Target, an archaeal pyridoxamine 5'-phosphate oxidase N-terminal domain-containing protein: MVKFTPKEIKFLKANEGCRVATSADDNPHISPVTYYFEDGYFYFATDYDTKKYFNLKKNKNIAISVDIYNPGKHKGVVVQGVSTFIEKGSEFKRLYDIFYKNFAWVRAMAWKEGEAPFVKITPKKKASWGIG

Starting binder, a 120-residue nanobody: QVQLVESGGALVQPGGSLRLSCAASGRTISTYNVRWYRQAPGKEREWVAYISGRGRRILYEDSVKGRFTISRDDARNTVYLQMNSLKPEDTAVYYCAAAERVTPDAPLYWGQGTQVTVSS

This is the structural model for those sequences.
């Protein structure tokens, strides 16, 4: 398992947005998501009929970038890894409760099991800059 | 920009039926996920029904399953909630909401609500 430094963990836990890259048939796609970082894994929710969902069904390879862009002070963490879907059951409920607690937009939307799966990212490679 | 207007709310006796409409303007919502919620006085907003863009997925809250039917007419840019076998417990303001995705970057559009009252 990829190990993150204490400073990288602090950075990842202090942020909630990232860019997610997926691909299928040599066609890349990038989009923003809210992520949750826990125990070396990343989690985000997506819809069943999105480009990233269809890409990940065909190709579980995934990349993310978490960054803060300030000229001269740019910092970030990038990760390449593999994805798994969490669609229902106790792990879905656990993740939904975490997202509901931590993110106001989740509370506002209040979706149900069956509407949107979570994606778990298992990191394989990482790099960072500006974090120390 | 999407604007949603609910209509069809009324006073009805127990066992009656109503059809609610959620009409969208400003943009076509055929690819949008649409949800119906309801809120009774003094209670939290309750999720009722869901239809995905293009209608591929449909879900219902257990208490309305078998009685309510959500549908969409993309040619009219409208989503419907057919409510049959209405009970006093169904009394609430009903809202529709539309979003392209479950993400913070997708705007969440709400209607202003329509009142449904079920009483004898």
């Amino acid at each position: 398992m990829v190990k993150f430094t204490p400073k990288e963990i602090k950075f990842l836990k202090a942020n909630e947005g990232c860019r997610v890259a997926t691909s299928a048939d040599d066609n890349p796609h990038i989009s923003p998501v809210t992520y949750y970082f826990e125990d070396g894994y990343f989690y985000f929710a997506t819809d069943y009929d999105t480009k990233k969902y269809f890409n990940l069904k065909k190709n579980k390879n995934i990349a993310i970038s978490v960054d803060i862009y300030n000229p001269g002070k740019h910092k970030g963490v990038v990760v390449q890894g593999v994805s798994t879907f969490i669609e229902k059951g106790s792990e879905f409920k656990r993740l939904y409760d975490i997202f509901y607690k931590n993110f106001a937009w989740v509370r506002a939307m209040a979706w149900k099991e069956g509407e949107a799966p979570f994606v778990k990212i298992t990191p394989k490679k990482k790099a960072s800059w500006g974090i120390g | 920009q999407v604007q949603l207007v609910e209509s069809g709310g009324a006073l009805v006796q127990p066992g009656g039926s109503l059809r609610l409409s959620c009409a969208a303007s400003g943009r076509t919502i055929s690819t949008y996920n649409v949800r119906w919620y309801r809120q009774a006085p003094g209670k939290e907003r309750e999720w009722v029904a869901y239809i995905s863009g293009r209608g591929r997925r449909i879900l219902y809250e257990d208490s309305v399953k078998g009685r309510f039917t959500i549908s969409r007419d993309d040619a009219r840019n409208t989503v419907y909630l057919q409510m049959n076998s209405l009970k006093p417990e169904d009394t609430a303001v009903y809202y529709c909401a539309a979003a392209e995705r479950v993400t913070p970057d997708a705007p969440l559009y709400w209607g202003q609500g329509t009142q449904v009252t079920v009483s004898s």

The site on the target includes a hydrophobic helical patch (W105, A108, M109), strand residues such as P32 to T34 and A45, and two loop segments, one bearing D47 and Y48, the other running from A110 to A116. Numbering is sequential along each chain and follows no antibody scheme. All structures and outcomes here are computational predictions, and binding has not been measured. Each design mutates the parent, meaning the best binder so far.

The first design combines R56E in CDR2 with R101L in CDR3. Binder R56 has no consistent partner, while R101 rests against target T50. The pair is predicted to impair binding. No reliable pose emerges, so the cause is uncertain and neither mutation can be singled out.

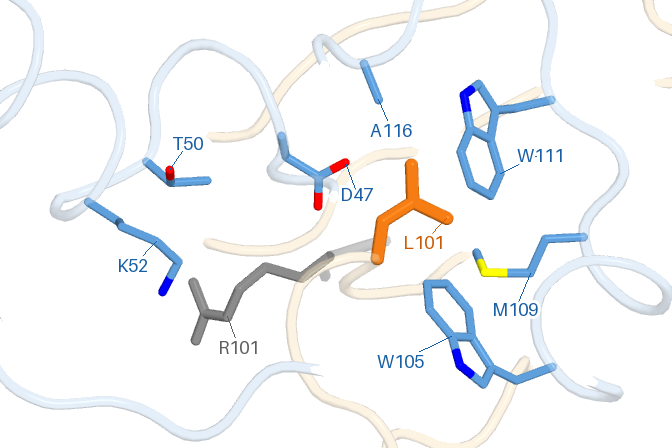
R101L near target D47, T50 and K52, with the old side chain gray, the new one orange and target residues blue. The close-ups each come from a single predicted structure, whose polar contacts are dashed; the text follows the consensus of the predictions, so the two can differ.

V102N changes a CDR3 valine that sits among target D47, W105, M109, W111 and A116, with a backbone hydrogen bond to D47. The modelled interaction gets weaker. The binder cannot be placed with confidence, but a polar amide is probably a poor match for such a hydrophobic pocket.

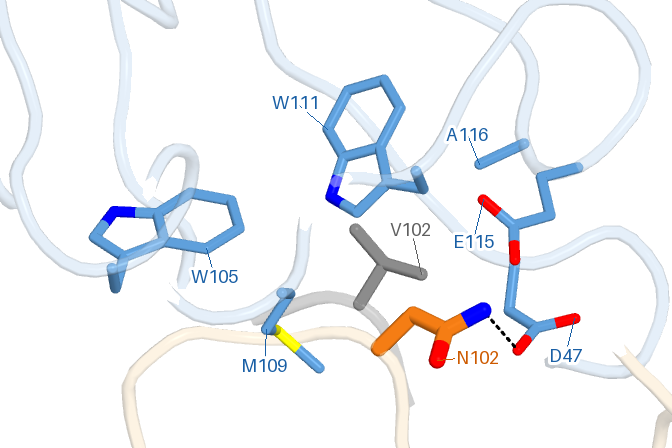
V102N among target D47, W105, M109, W111 and A116.

P104R replaces a CDR3 proline lying against target W105. This design outperforms the parent in silico and is carried forward. The arginine keeps that contact, reaches target A45, T46, W111 and A116, and forms salt bridges with D47 and E115. A long, positively charged side chain likely helps by reaching both acids.

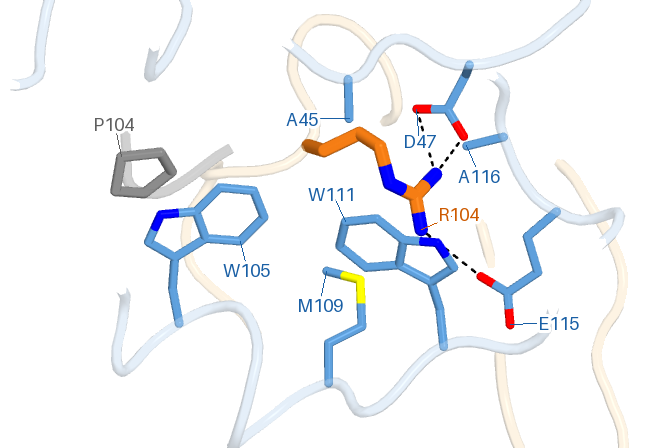
P104R with target D47, W105 and E115, the old binder overlaid on the new pose.

In CDR2, R57Y replaces an arginine that leans on target Y48 and hydrogen-bonds to the backbone of G114. The variant is predicted to bind much more weakly, and its pose is unresolved. Tyrosine could in principle stack on the target's ring, but may be too rigid to reach the backbone as well.

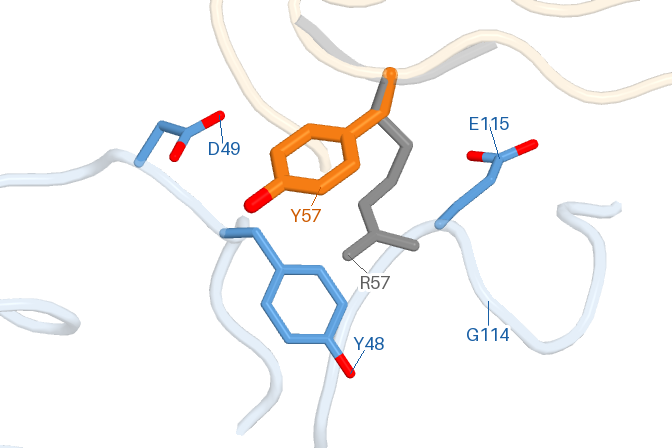
R57Y near target Y48 and G114, overlaid on the parent's pose.

Nearby, L59S changes a leucine that covers target G114 and E115. The modelled interaction gets far weaker. There is no dependable structure to inspect, though a small polar serine would presumably leave this stretch of loop uncovered.

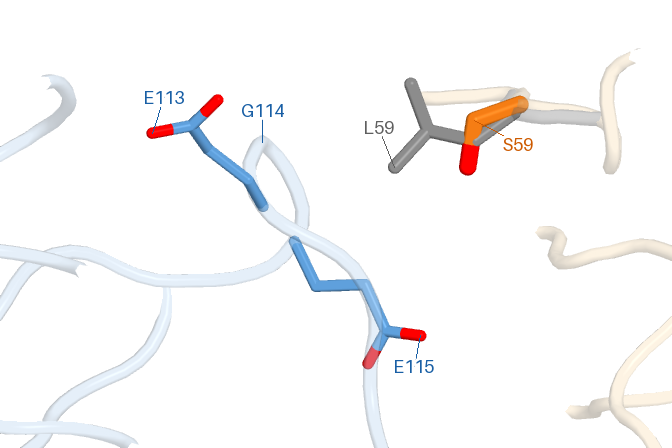
L59S beside target G114 and E115, overlaid on the parent's pose.

D105Y alters a CDR3 aspartate that hydrogen-bonds to target T34 and touches target W105. It is predicted to improve binding and joins P104R in the parent. The tyrosine now lies against target P32 and V33, suggesting that a broad ring on this nonpolar strand surface is worth more than the former hydrogen bond.

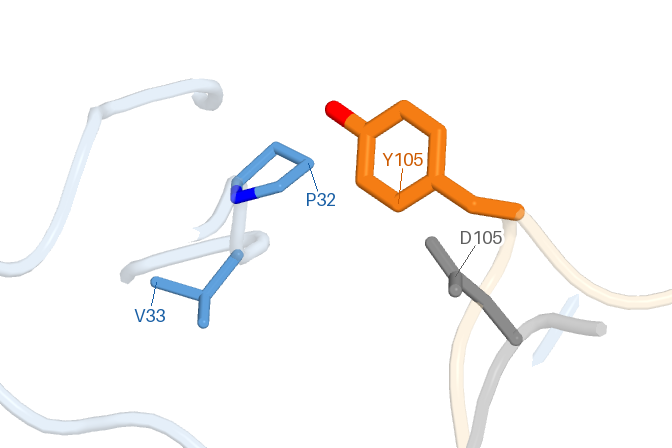
D105Y with target P32 and V33, the old binder overlaid on the new pose.

R35K in CDR1 comes with V102L in CDR3. The arginine forms a salt bridge with target E115, and the valine occupies the hydrophobic pocket. The design underperforms in silico, and the binder docks differently. Its K35 has no steady partner, while L102 touches target A45, T46, D47, M109 and W111 but no longer W105 or A116. Both mutations preserve chemical class, so shape probably matters at one or both positions.

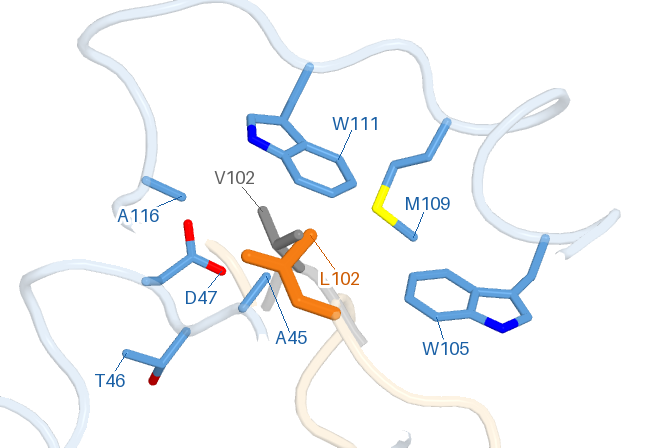
V102L among target A45, T46, D47, M109 and W111.

Y50N and R101N replace a CDR2 tyrosine set against target E115 and a CDR3 arginine that, in this parent, contacts target D47. Together they are predicted to impair binding severely, leaving no trustworthy pose. Loss of the ring or of positive charge near the target's acids could be responsible.

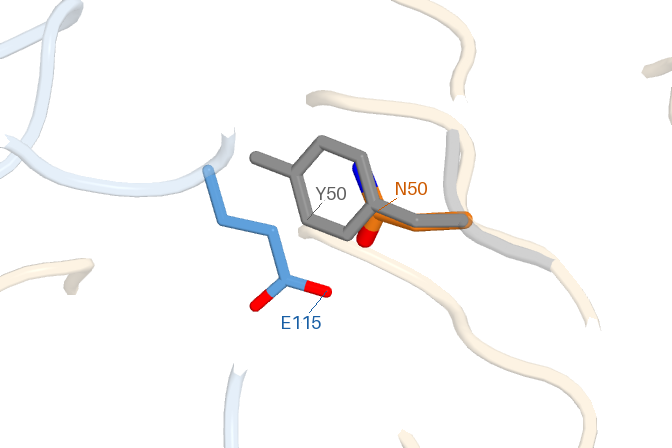
Y50N beside target E115, overlaid on the parent's pose.

S52K lengthens a CDR2 residue that only grazes target D49. The design underperforms the parent by a wide margin in silico, with no clear docking geometry. A nearby acid might seem to invite lysine, but there may be too little room for it.

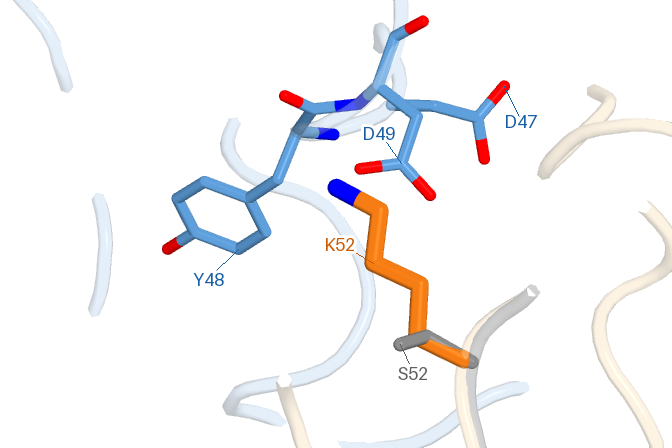
S52K near target D47, Y48 and D49, overlaid on the parent's pose.

Y105P exchanges the binder tyrosine on target P32 and V33 for proline. The modelled interaction becomes much weaker. Proline touches target W105 instead of the strand, and binder V102 loses its contact with target M109. Besides removing the aromatic ring, the mutation may bend CDR3 unfavorably.

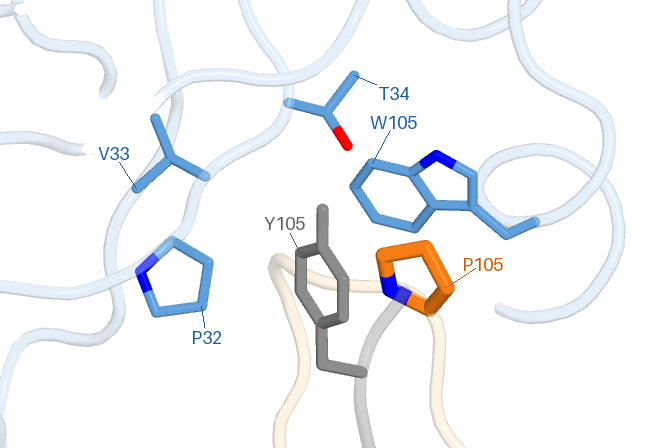
Y105P with target P32, V33, T34 and W105.

T103S and R104P change neighbors in CDR3. Binder T103 brushes target W105 and M109, while R104 in this parent rests on W105 and pairs with target E16, no longer with D47 and E115. The variant is predicted to bind more tightly and becomes the parent, retaining D105Y. Serine makes the same light contacts as threonine, and the restored proline lies on target W105, so the contacts do not explain the gain. Proline may brace the loop once tyrosine follows it, but its effect cannot be separated from the serine's.

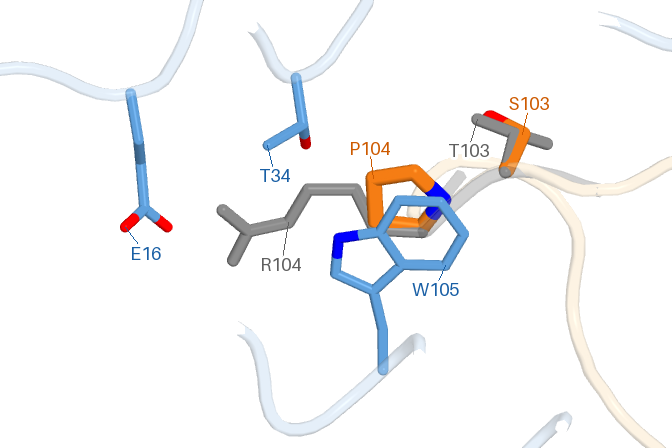
T103S and R104P near target E16, T34 and W105.

R101Q neutralizes a binder arginine that now only skims target D47 and M109. This mutation is predicted to impair binding. Glutamine keeps both faint contacts and adds others with target T50 and K52. The contacts offer little explanation, though longer-range attraction between arginine and the target's acids may be lost.

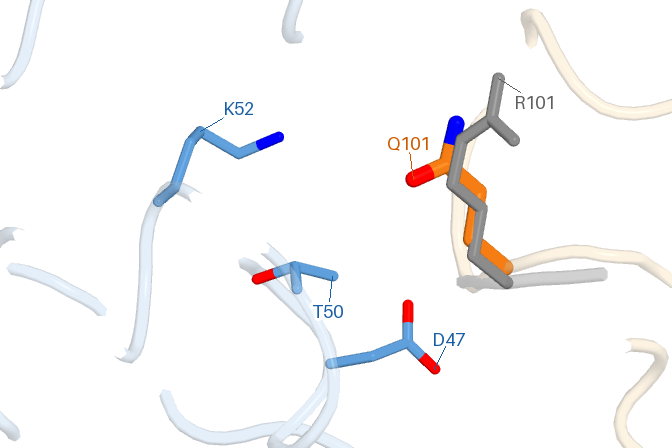
R101Q near target D47, T50 and K52.

V102Y puts an aromatic ring in place of the valine surrounded by target D47, W105, M109, W111 and A116. The result is predicted to bind far more weakly. Tyrosine keeps the backbone bond to D47 and adds a hydrogen bond to target E115, but leaves W105. Binder R35 and Y50 gain bonds to the target backbone, while binder N33 loses its bond to D47, Y37 its bond to the M109 backbone, and R35 its packing against M109. The ring is probably too large for the pocket and displaces the surrounding interface.

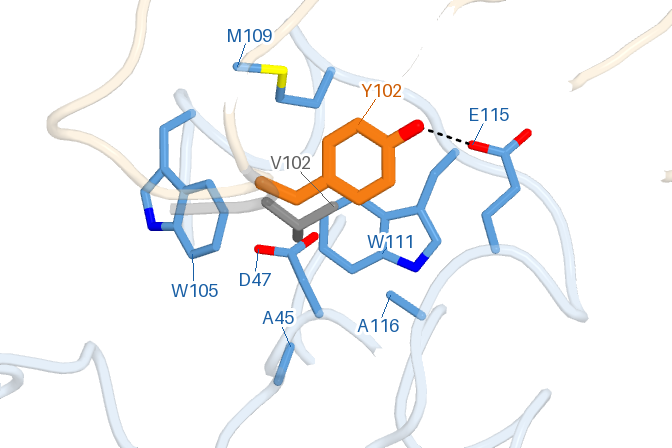
V102Y among target D47, W105, M109, W111 and E115.

P104N and L108D alter the CDR3 residues covering the target helix, with proline on W105 and leucine on A108 and M109. The modelled interaction weakens sharply, and no convincing pose is found. Polar groups, especially a charged aspartate, are likely costly to bury on this patch, though either mutation could dominate.

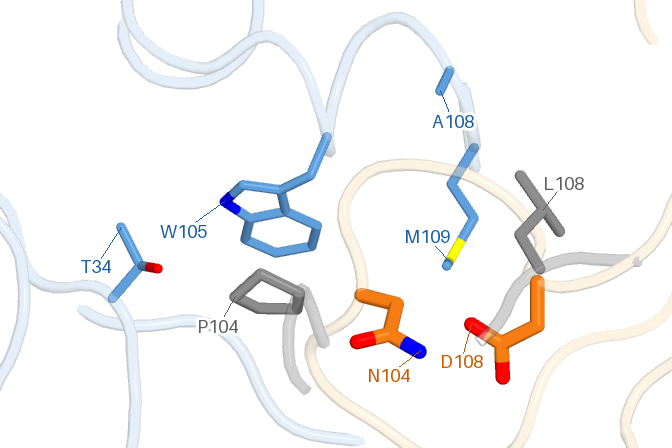
P104N and L108D near target W105, A108 and M109, overlaid on the parent's pose.

R35N shortens the CDR1 residue that lies along target M109 and forms a salt bridge with E115. In silico it greatly underperforms the parent. Its placement is uncertain, but a short, neutral asparagine cannot form the salt bridge and probably falls short of the methionine.

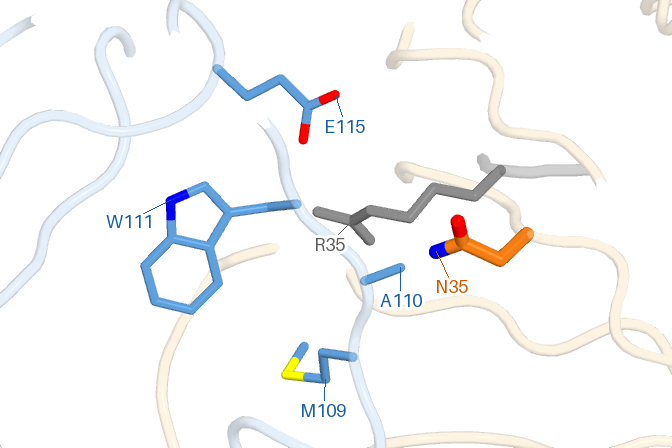
R35N near target M109, W111 and E115.

Y50R and R57N change two CDR2 residues, the tyrosine against target E115 and the arginine spanning target Y48 and the G114 backbone. The combination is predicted to impair binding greatly. Binder R50 forms salt bridges with target D47 and E115 and bonds to the E115 backbone, and binder E61 pairs with target K112. N57, however, makes only glancing contact with G114. The new charge pairs apparently cannot offset the loss of one or both original side chains.

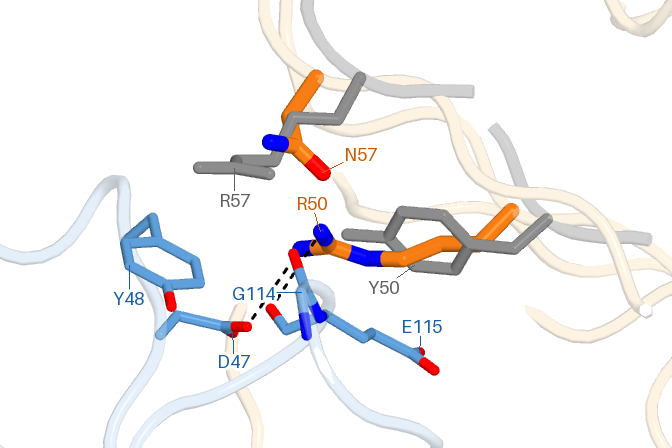
Y50R and R57N with target D47, Y48, G114 and E115.

Y50F removes the hydroxyl from the binder ring on target E115, and S103V replaces the serine lightly touching target W105 and M109. This variant is predicted to bind much more weakly. Phenylalanine still meets E115 and valine brushes W105, but binder R35 and Y37 lose their contacts with target M109, and binder Y105 loses target P32. A branched residue at 103 may shift CDR3, or the hydroxyl may matter in a way the contacts do not show.

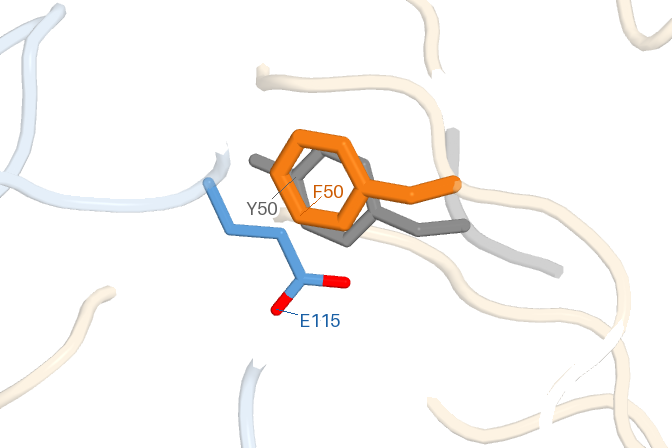
Y50F beside target E115.

The best design overall is the parent produced by T103S and R104P. Because position 104 returns to proline, it differs from the start only by T103S and D105Y. It far outperforms the start in silico, and its interface is predicted with moderate confidence.

Its sequence: QVQLVESGGALVQPGGSLRLSCAASGRTISTYNVRWYRQAPGKEREWVAYISGRGRRILYEDSVKGRFTISRDDARNTVYLQMNSLKPEDTAVYYCAAAERVSPYAPLYWGQGTQVTVSS

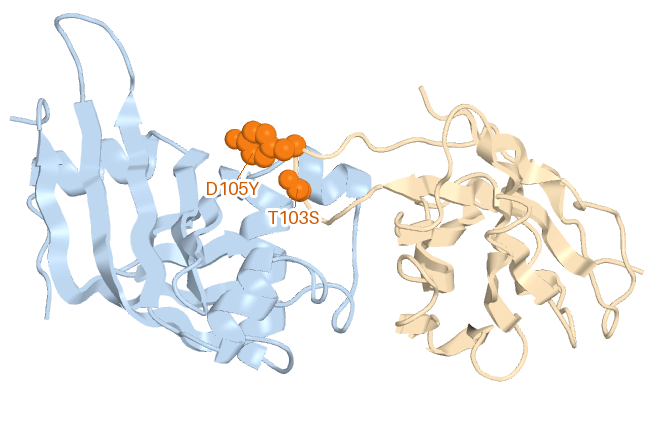
The final complex, with the target pale blue, the binder pale orange and side chains that differ from the start as orange spheres.

The predictions favor a binder whose CDR3 covers the target's hydrophobic surface with closely fitting side chains. Binder position 102 prefers a compact valine in the pocket lined by target W105, M109, W111 and A116, and position 105 prefers tyrosine against target P32 and V33. In the best design, nonpolar P104 and L108 cover the helix, with a small serine at 103. The preference at 104 may depend on context, since arginine is favored over proline in the starting loop.

Around the target's loops, the predictions favor binder R35 paired with E115, R57 reaching Y48 and G114, L59 over G114 and E115, and R101 near D47. The best design also keeps binder Y50 and framework W47 against target E115, with hydrogen bonds from binder N33 to target D47 and from binder Y37 to the M109 backbone, although none of these four is varied alone. The predictions disfavor polar or bulky residues at 102, shorter polar ones at 35 and 59, tyrosine at 57, lysine at 52 and proline at 105. Extra salt bridges or hydrogen bonds do not by themselves raise predicted affinity when the surrounding fit is lost.